# Nanobody variants against a Streptomyces anti-sigma factor antagonist

Target, the anti-sigma factor antagonist from Streptomyces: MHPEFHIRHHDERDWTVIEIRGEVDVHTVPRIREDLGKKIQAGRHRLIVDLTDTTFMDSTGLGLLVSVHKRIRARAGALRLVIVNPDIRQIFTITSLDQIFPIYGSTQAALA

Starting nanobody, numbered sequentially rather than by an antibody scheme: EVQLVESGGGLVQPGGSLRLSCAASGFTISDAVMSWVRQAPGKGLEWIGRIKPSGSTDYNPSLKSLVTISRDNSKNTLYLQMNSLRAEDTATYYCARAFDIDDLDLDTGDPLKLYWGQGTTVTVSS

The two are predicted to dock like this:
């Protein structure tokens, strides 16, 4: 039985925090892309993507994050990640995306 | 076409040393971040380390004293030197090209394409 997929968001200071629960893959990425795209178009260029409750991520999910990073960089914004699950974090280490994305162990750390 | 071919695996006794090679084609290895990864039987992937275009290296802290990553840019080849091998180092070893996101047009959100070799198997057994 797989956990229910969920996106939630809230603002903290000048950051928009997007919490993603469940799996990030070909089936869920379109909804995540739409939500993040709307935030970027609305002028929210300082994003924290909180993957604390993310249970799985594949190449489609990684591609989405790289695409969002490029859009935000073009607008002089910032993208930060919260990753607690060591299996998810290792994906970023293996691909060296940890050299591109600032990764934090908590939302409090990402806000500092 | 990007290809990565690992070689140099085999049977080795505990305490032994082994050097693995990764021959790259379709790209210049010194322009990329290159990684070594392994998978022991029945276990998940374990990152070993990386070498950056600058030549600097980062290692998994648990393996740092046992491994050295190097490359020969004239041969477009990545190396993994392993020393003091133990039974727990039995695994299939893969080299991987890490992403240079400036080489990919991901403005449309296309899947990130990963390049890995087929692996070379190291068995540490007395």

All structures and binding outcomes here are computational estimates, and none has been measured.

## Round 1: aspartate 110 to asparagine

Asp110, in the binder's CDR3 loop, only grazes the target's Gly63. With asparagine there, the nanobody is predicted to bind more weakly, so the starting design remains the baseline. The variant cannot be placed reliably on the target. The charge may matter, but the contacts do not show how.

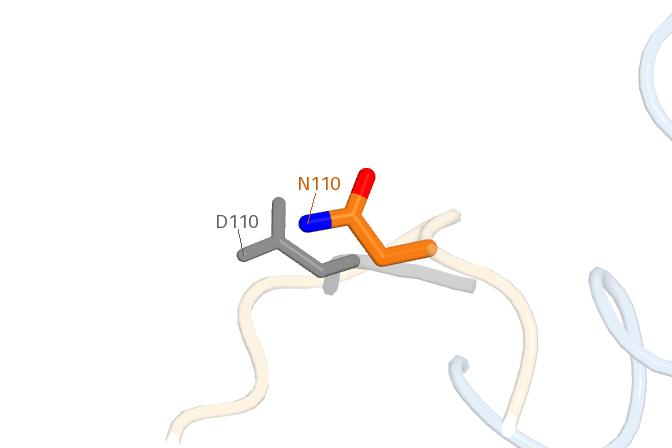
Aspartate 110 to asparagine, with the old side chain gray and the new one orange; target residues, blue in close-ups, are too distant to appear. These views use one predicted model apiece and draw its polar contacts as dashes; the discussion ignores those that don't recur across predictions.

## Round 2: leucine 104 to tyrosine

Leu104 in CDR3 hydrogen-bonds through its backbone to the target's Lys70. The tyrosine variant is predicted to bind more tightly and becomes the baseline.

Tyr104 keeps that bond, lies against the target's Gly63, Val66 and Ser67, and hydrogen-bonds to the Gly63 backbone. Glycine leaves an open patch on a helix, which the ring probably covers. Nearby, the binder's Phe99 shifts its packing from target Thr95 to Val66, which the binder's Leu106 stops touching.

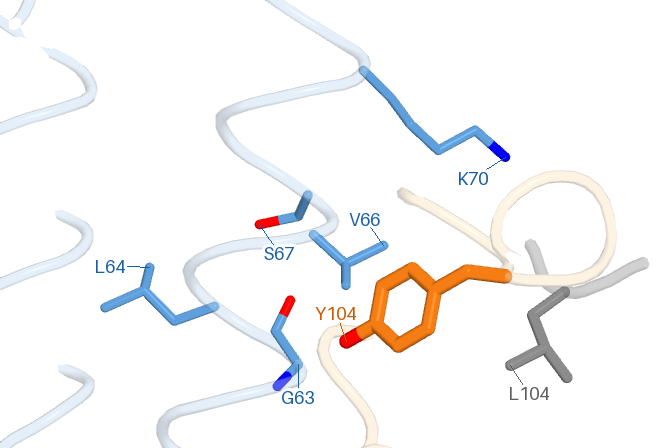
Leucine 104 to tyrosine, with target Gly63, Val66, Ser67 and Lys70.

## Round 3: lysine 52 to phenylalanine

Lys52 in CDR2 hardly reaches the target's Gln99. Phenylalanine gives tighter predicted binding and joins Tyr104 in the baseline. Its ring rests against Gln99, a contact the binder's Arg50 gives up. A flat, nonpolar face probably fits the glutamine better than a flexible, charged chain does.

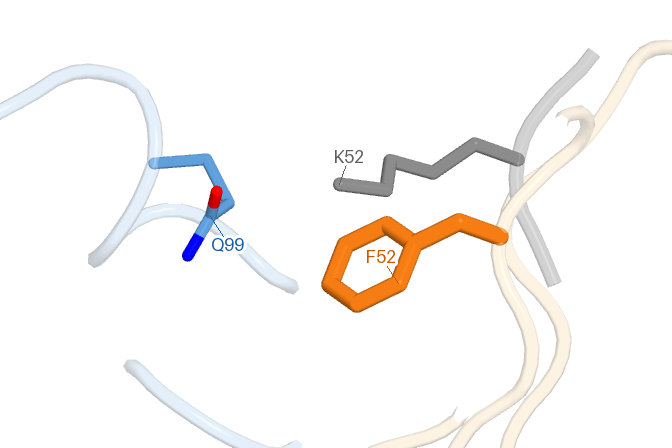
Lysine 52 to phenylalanine, beside target Gln99.

## Round 4: phenylalanine 99 to aspartate, isoleucine 101 to leucine, leucine 112 to asparagine

These CDR3 residues cover a largely nonpolar surface. Phe99 touches target Val66 and Leu97, Ile101 touches target Val66, Lys70 and Ile100, and Leu112 touches target Leu62. Their backbones bond to the target's Thr95, Lys70 and Ser59, respectively.

The combination is predicted to bind far more weakly and is dropped. No dependable complex emerges. Putting polar groups against hydrophobic residues is a likely cost, though no single substitution can be blamed.

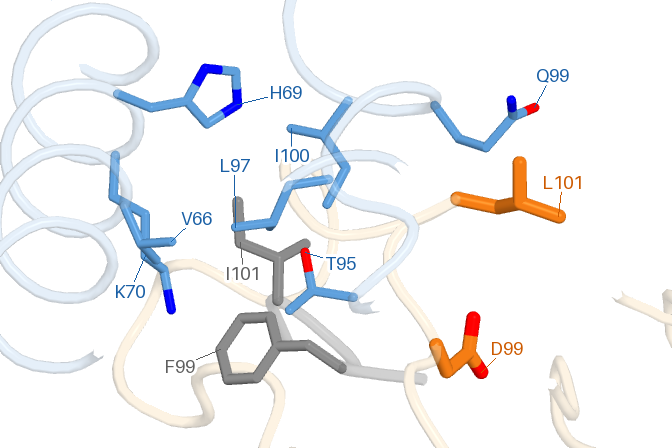
Isoleucine 101 to leucine and phenylalanine 99 to aspartate, overlaid on the baseline pose near target Val66, Lys70, Leu97 and Ile100.

## Round 5: aspartate 102 to isoleucine, tyrosine 104 to tryptophan, proline 111 to alanine

In the baseline's CDR3, Asp102 has no lasting target contact, Tyr104 covers the helix around target Gly63, and Pro111 sits against target Ser59 and Thr60. Predicted binding is much weaker with these substitutions, and the baseline stands.

Trp104 touches target Val66 and Lys70 but loses Gly63 and Ser67, while neither Ile102 nor Ala111 holds a contact. The binder's Arg50, Phe99 and Ile101 also lose interactions, suggesting that the disturbance spreads.

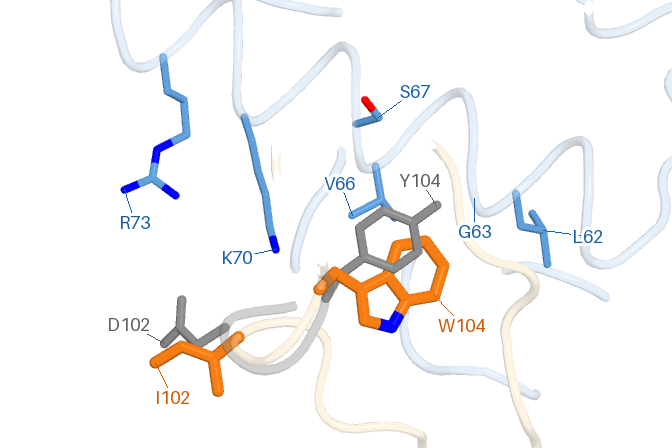
Tyrosine 104 to tryptophan and aspartate 102 to isoleucine, with target Gly63, Val66, Lys70 and Arg73.

## Round 6: arginine 50 to asparagine, isoleucine 101 to aspartate, proline 111 to leucine

Arg50 in CDR2 forms a salt bridge with target Asp98 and hydrogen-bonds to target Ser96 and the Thr93 backbone. In CDR3, Ile101 meets target Val66, Lys70 and Ile100, and Pro111 meets target Ser59 and Thr60.

This variant is predicted to bind far more weakly and is set aside. Its placement is uncertain. Losing the salt bridge and putting a charge on a nonpolar patch could both contribute.

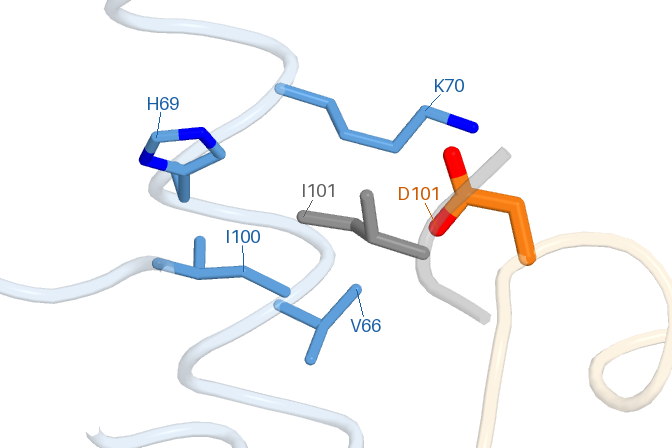
Isoleucine 101 to aspartate, overlaid on the baseline pose near target Val66, His69, Lys70 and Ile100.

## Round 7: tyrosine 104 to glutamine

The binder's Tyr104 spans target Gly63, Val66, Ser67 and Lys70. Glutamine weakens predicted binding, so tyrosine stays. Gln104 makes no persistent contact, which suggests that a flexible hydrogen-bonding group cannot replace nonpolar surface against this helix.

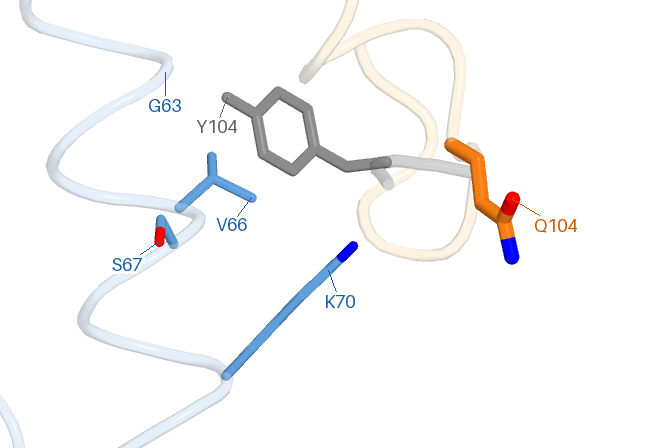
Tyrosine 104 to glutamine, with target Gly63, Val66, Ser67 and Lys70.

## Round 8: leucine 106 to isoleucine

Leu106 in CDR3 leans on the target's Ser67 and Lys70. The isoleucine variant is predicted to bind about equally well, and the baseline is unchanged. Ile106 touches the same residues, so the position of the branch seems to matter little.

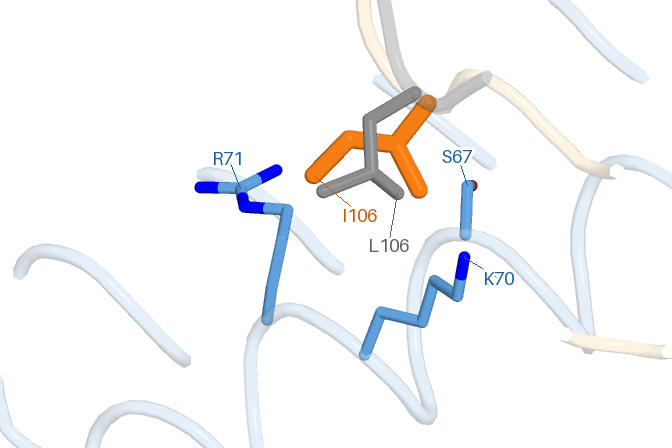
Leucine 106 to isoleucine, with target Ser67, Lys70 and Arg71.

## Round 9: arginine 50 to serine

The binder's Arg50 links to target Thr93, Ser96 and Asp98. With serine as the only change, the nanobody is predicted to bind far more weakly, and arginine is retained. No convincing bound arrangement is found. Short and neutral, serine presumably can neither span these partners nor balance the aspartate's charge.

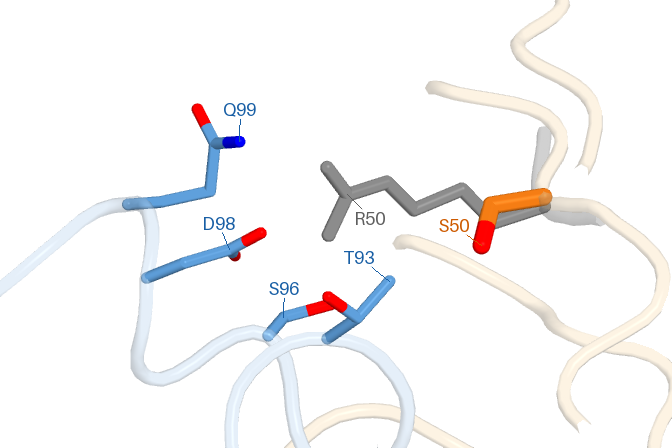
Arginine 50 to serine, with target Thr93, Ser96, Asp98 and Gln99.

## Round 10: arginine 50 to lysine, isoleucine 101 to aspartate, leucine 112 to tyrosine

On the binder, Arg50 bonds to target Thr93, Ser96 and Asp98, Ile101 contacts target Val66, Lys70 and Ile100, and Leu112 holds target Ser59 and Leu62. Predicted binding falls sharply, and none of the substitutions is kept.

The complex cannot be modelled with confidence. Lysine preserves the charge without arginine's broad hydrogen-bonding group, but its effect is inseparable from the other changes.

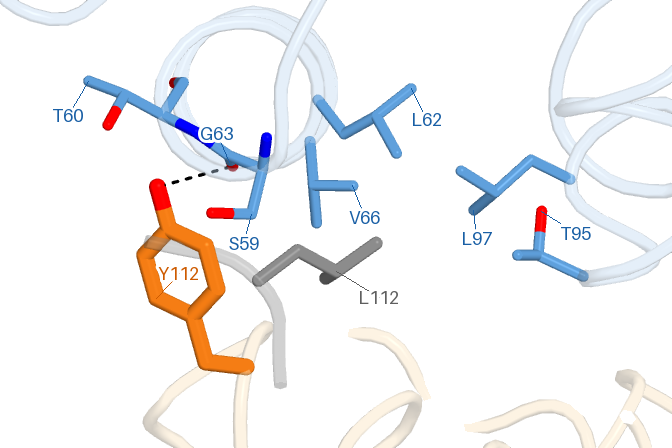
Leucine 112 to tyrosine, with target Ser59, Leu62, Val66 and Leu97.

## Round 11: aspartate 102 to proline

The binder's Asp102 has no stable partner on the target. The proline variant is predicted to bind much more weakly and is discarded.

Pro102 just brushes target Lys70. Among its CDR3 neighbours, Phe99 leaves target Val66, Ile101 loses its packing against target Lys70, and Tyr104 loses its bond to target Gly63. New contacts from Ile101 to target Leu97 and from Leu106 to target Ser67 apparently do not compensate. Proline's restricted backbone probably reshapes the loop.

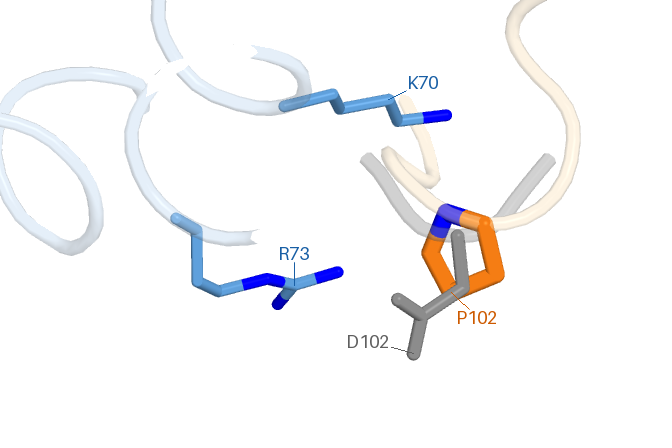
Aspartate 102 to proline, with target Lys70 and Arg73.

## Round 12: leucine 114 to isoleucine

Leu114 in CDR3 rests on the target's Thr95. Isoleucine leaves predicted binding essentially unchanged, and the baseline keeps leucine. The contact persists, so either aliphatic shape appears adequate.

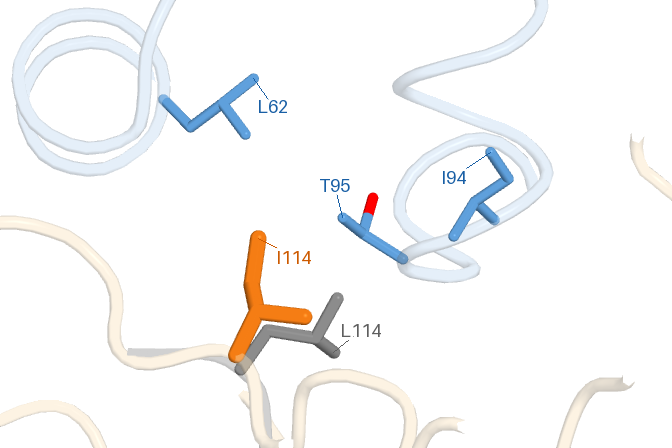
Leucine 114 to isoleucine, with target Leu62, Ile94 and Thr95.

## Round 13: serine 54 to glycine

Ser54 in CDR2 makes no sustained contact with the target. Predicted binding is about the same with glycine, which is not carried forward. Gly54 is equally uninvolved, consistent with a position outside the interface.

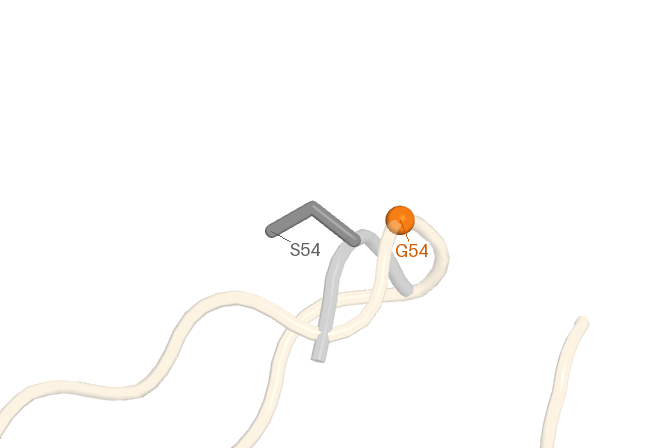
Serine 54 to glycine, with no target residue near enough to draw.

## Round 14: phenylalanine 52 to tyrosine

The binder's Phe52 lies against target Gln99. The tyrosine version is predicted to bind more weakly, so phenylalanine remains. Tyr52 still meets Gln99, and the binder even gains contacts, from Leu45 to target Ile94 and from Arg50 to target Gln99. These do not explain the result, though the hydroxyl may be costly to remove from water.

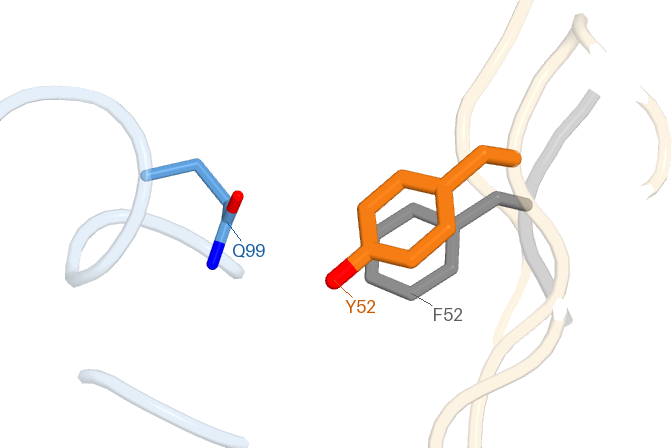
Phenylalanine 52 to tyrosine, beside target Gln99.

## Round 15: leucine 112 to tyrosine

The binder's Leu112 nestles against target Leu62 and bonds backbone to backbone with target Ser59. Tyrosine makes predicted binding far weaker and is rejected. Tyr112 loses those interactions and only skims target Ser59, Gly63 and Thr95. The ring is probably too bulky to let the backbones meet.

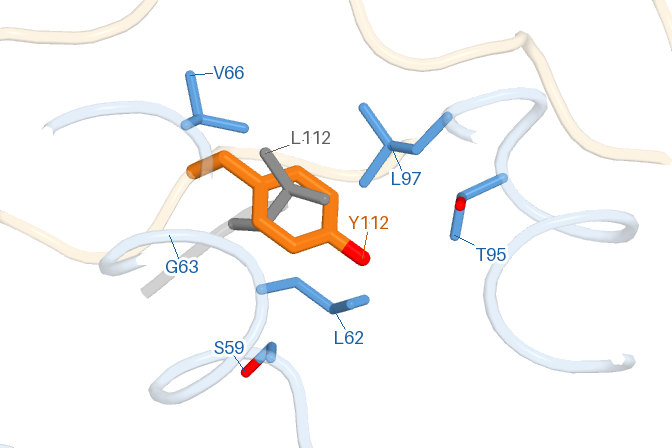
Leucine 112 to tyrosine, with target Ser59, Leu62, Gly63 and Thr95.

## Round 16: tyrosine 104 to glycine

The binder's Tyr104 covers target Gly63, Val66 and Ser67 and bonds to target Lys70. Cut back to glycine, the design is predicted to bind far more weakly, and the baseline holds.

Gly104 keeps no regular contact, the binder's Ile101 detaches from target Lys70, and its Arg50 loses the bond to target Ser96. Added loop flexibility may explain why the cost exceeds that of glutamine.

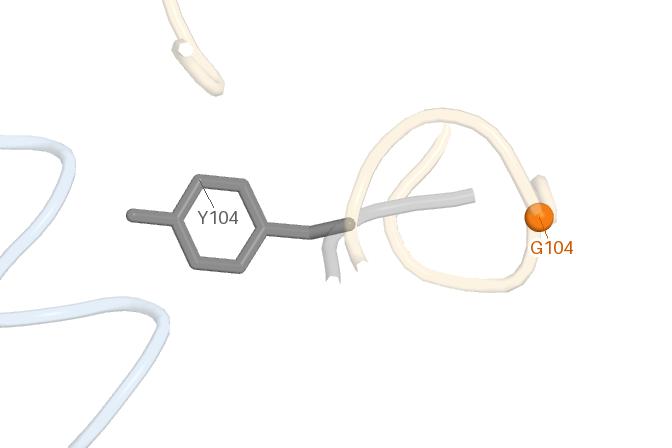
Tyrosine 104 to glycine, with the old binder overlaid on the new pose and no target residue near enough to draw.

## Round 17: serine 35 to leucine, arginine 50 to glutamine, leucine 112 to valine

Ser35 in CDR1 lightly touches target Ile94. The binder's Arg50 engages target Thr93, Ser96 and Asp98, and its Leu112 engages target Ser59 and Leu62. Much weaker binding is predicted, so the set is left behind.

The variant has no trustworthy placement. Losing arginine could be enough, given round 9, but the other substitutions are not tested separately.

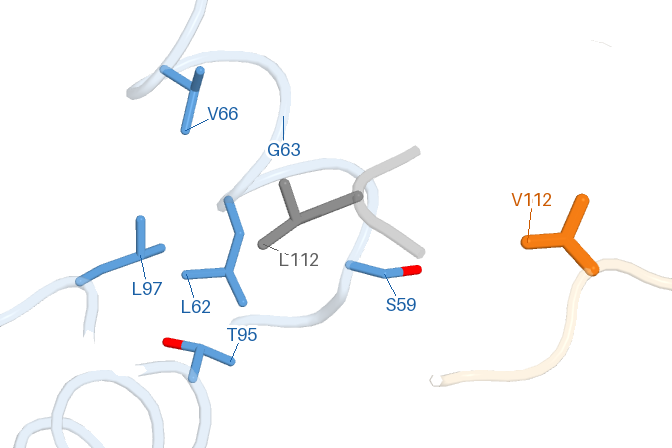
Leucine 112 to valine, overlaid on the baseline pose near target Ser59, Leu62 and Leu97.

## Round 18: phenylalanine 52 to histidine

The ring of the binder's Phe52 contacts target Gln99. With histidine, the nanobody is predicted to bind more weakly, and the baseline is kept. His52 scarcely reaches Gln99. Taken with lysine and tyrosine, this suggests a preference for a wholly nonpolar side chain.

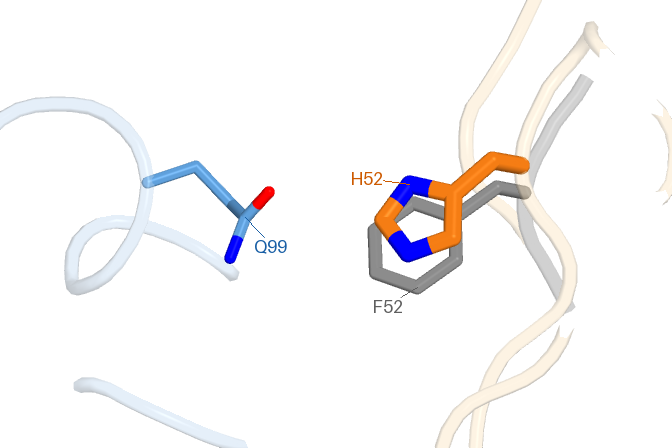
Phenylalanine 52 to histidine, beside target Gln99.

## Round 19: phenylalanine 99 to proline, tyrosine 104 to valine, leucine 106 to aspartate

In CDR3, Phe99 touches target Val66 and Leu97 and shares a backbone hydrogen bond with target Thr95. Tyr104 lies along the target helix from Gly63 to Lys70, and Leu106 touches target Ser67 and Lys70. Together, the substitutions give a design predicted to bind more tightly, which becomes the baseline.

Pro99 sits against Thr95 without the backbone bond. Val104 gives up Gly63 but keeps Val66, Ser67 and the bond to Lys70, while Asp106 forms a salt bridge with that lysine. The binder's Asp102 and Thr108 gain backbone hydrogen bonds to target Lys70 and Arg33, respectively, although its Ile101 loses packing against Lys70. Charge pairing and a resettled loop may outweigh the lost aromatic contacts, but no substitution can be credited alone.

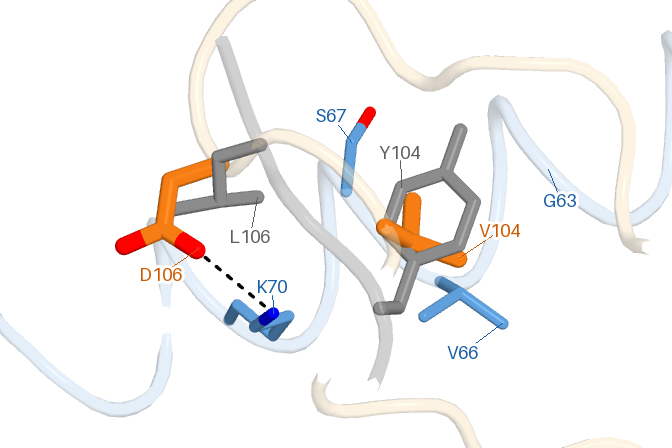
Tyrosine 104 to valine and leucine 106 to aspartate, with target Gly63, Val66, Ser67 and Lys70.

## The resulting design and what the target favors

The best design overall comes from round 19 and differs from the start by carrying Phe52, Pro99, Val104 and Asp106. It is predicted to bind far more tightly than the starting nanobody, with moderate confidence in the modelled interface.

Final sequence: EVQLVESGGGLVQPGGSLRLSCAASGFTISDAVMSWVRQAPGKGLEWIGRIFPSGSTDYNPSLKSLVTISRDNSKNTLYLQMNSLRAEDTATYYCARAPDIDDVDDDTGDPLKLYWGQGTTVTVSS

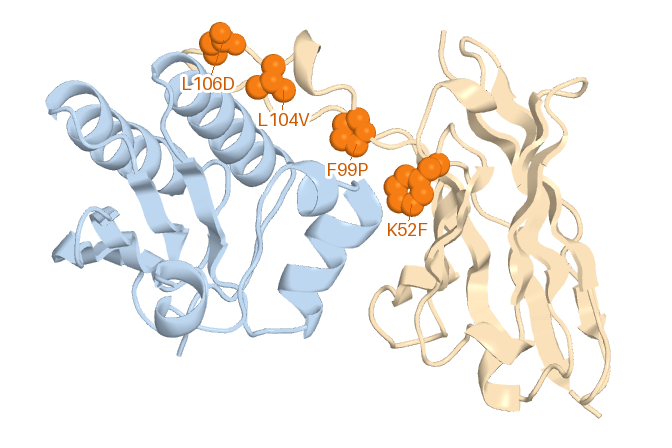
The final complex, with the target pale blue, the binder pale orange and side chains that differ from the start as orange spheres.

Along the target's Gln90 to Gln99 stretch, the predictions favor arginine at binder position 50, reaching target Thr93, Ser96 and Asp98, and phenylalanine at 52 against target Gln99. The binder's framework residues Val37, Trp47 and Trp116, never varied here, give target Ile94 a nonpolar seat.

Along the target's Ser59 to Lys70 helix, they favor hydrophobic CDR3 side chains supported by backbone hydrogen bonds. Leucine suits binder position 112, and Ile101 and Pro111 are worth keeping, although they are changed only in combinations. Position 104 does well with tyrosine, or with valine alongside Pro99 and an Asp106 that pairs with target Lys70.

Binder positions 106 and 114 tolerate isoleucine, and 54 tolerates glycine. The predictions argue against a short, neutral residue at 50, polar groups at 52, glutamine or glycine at 104, and tyrosine at 112. They also disfavor proline at 102 and asparagine at 110, so even CDR3 positions with little target contact need care.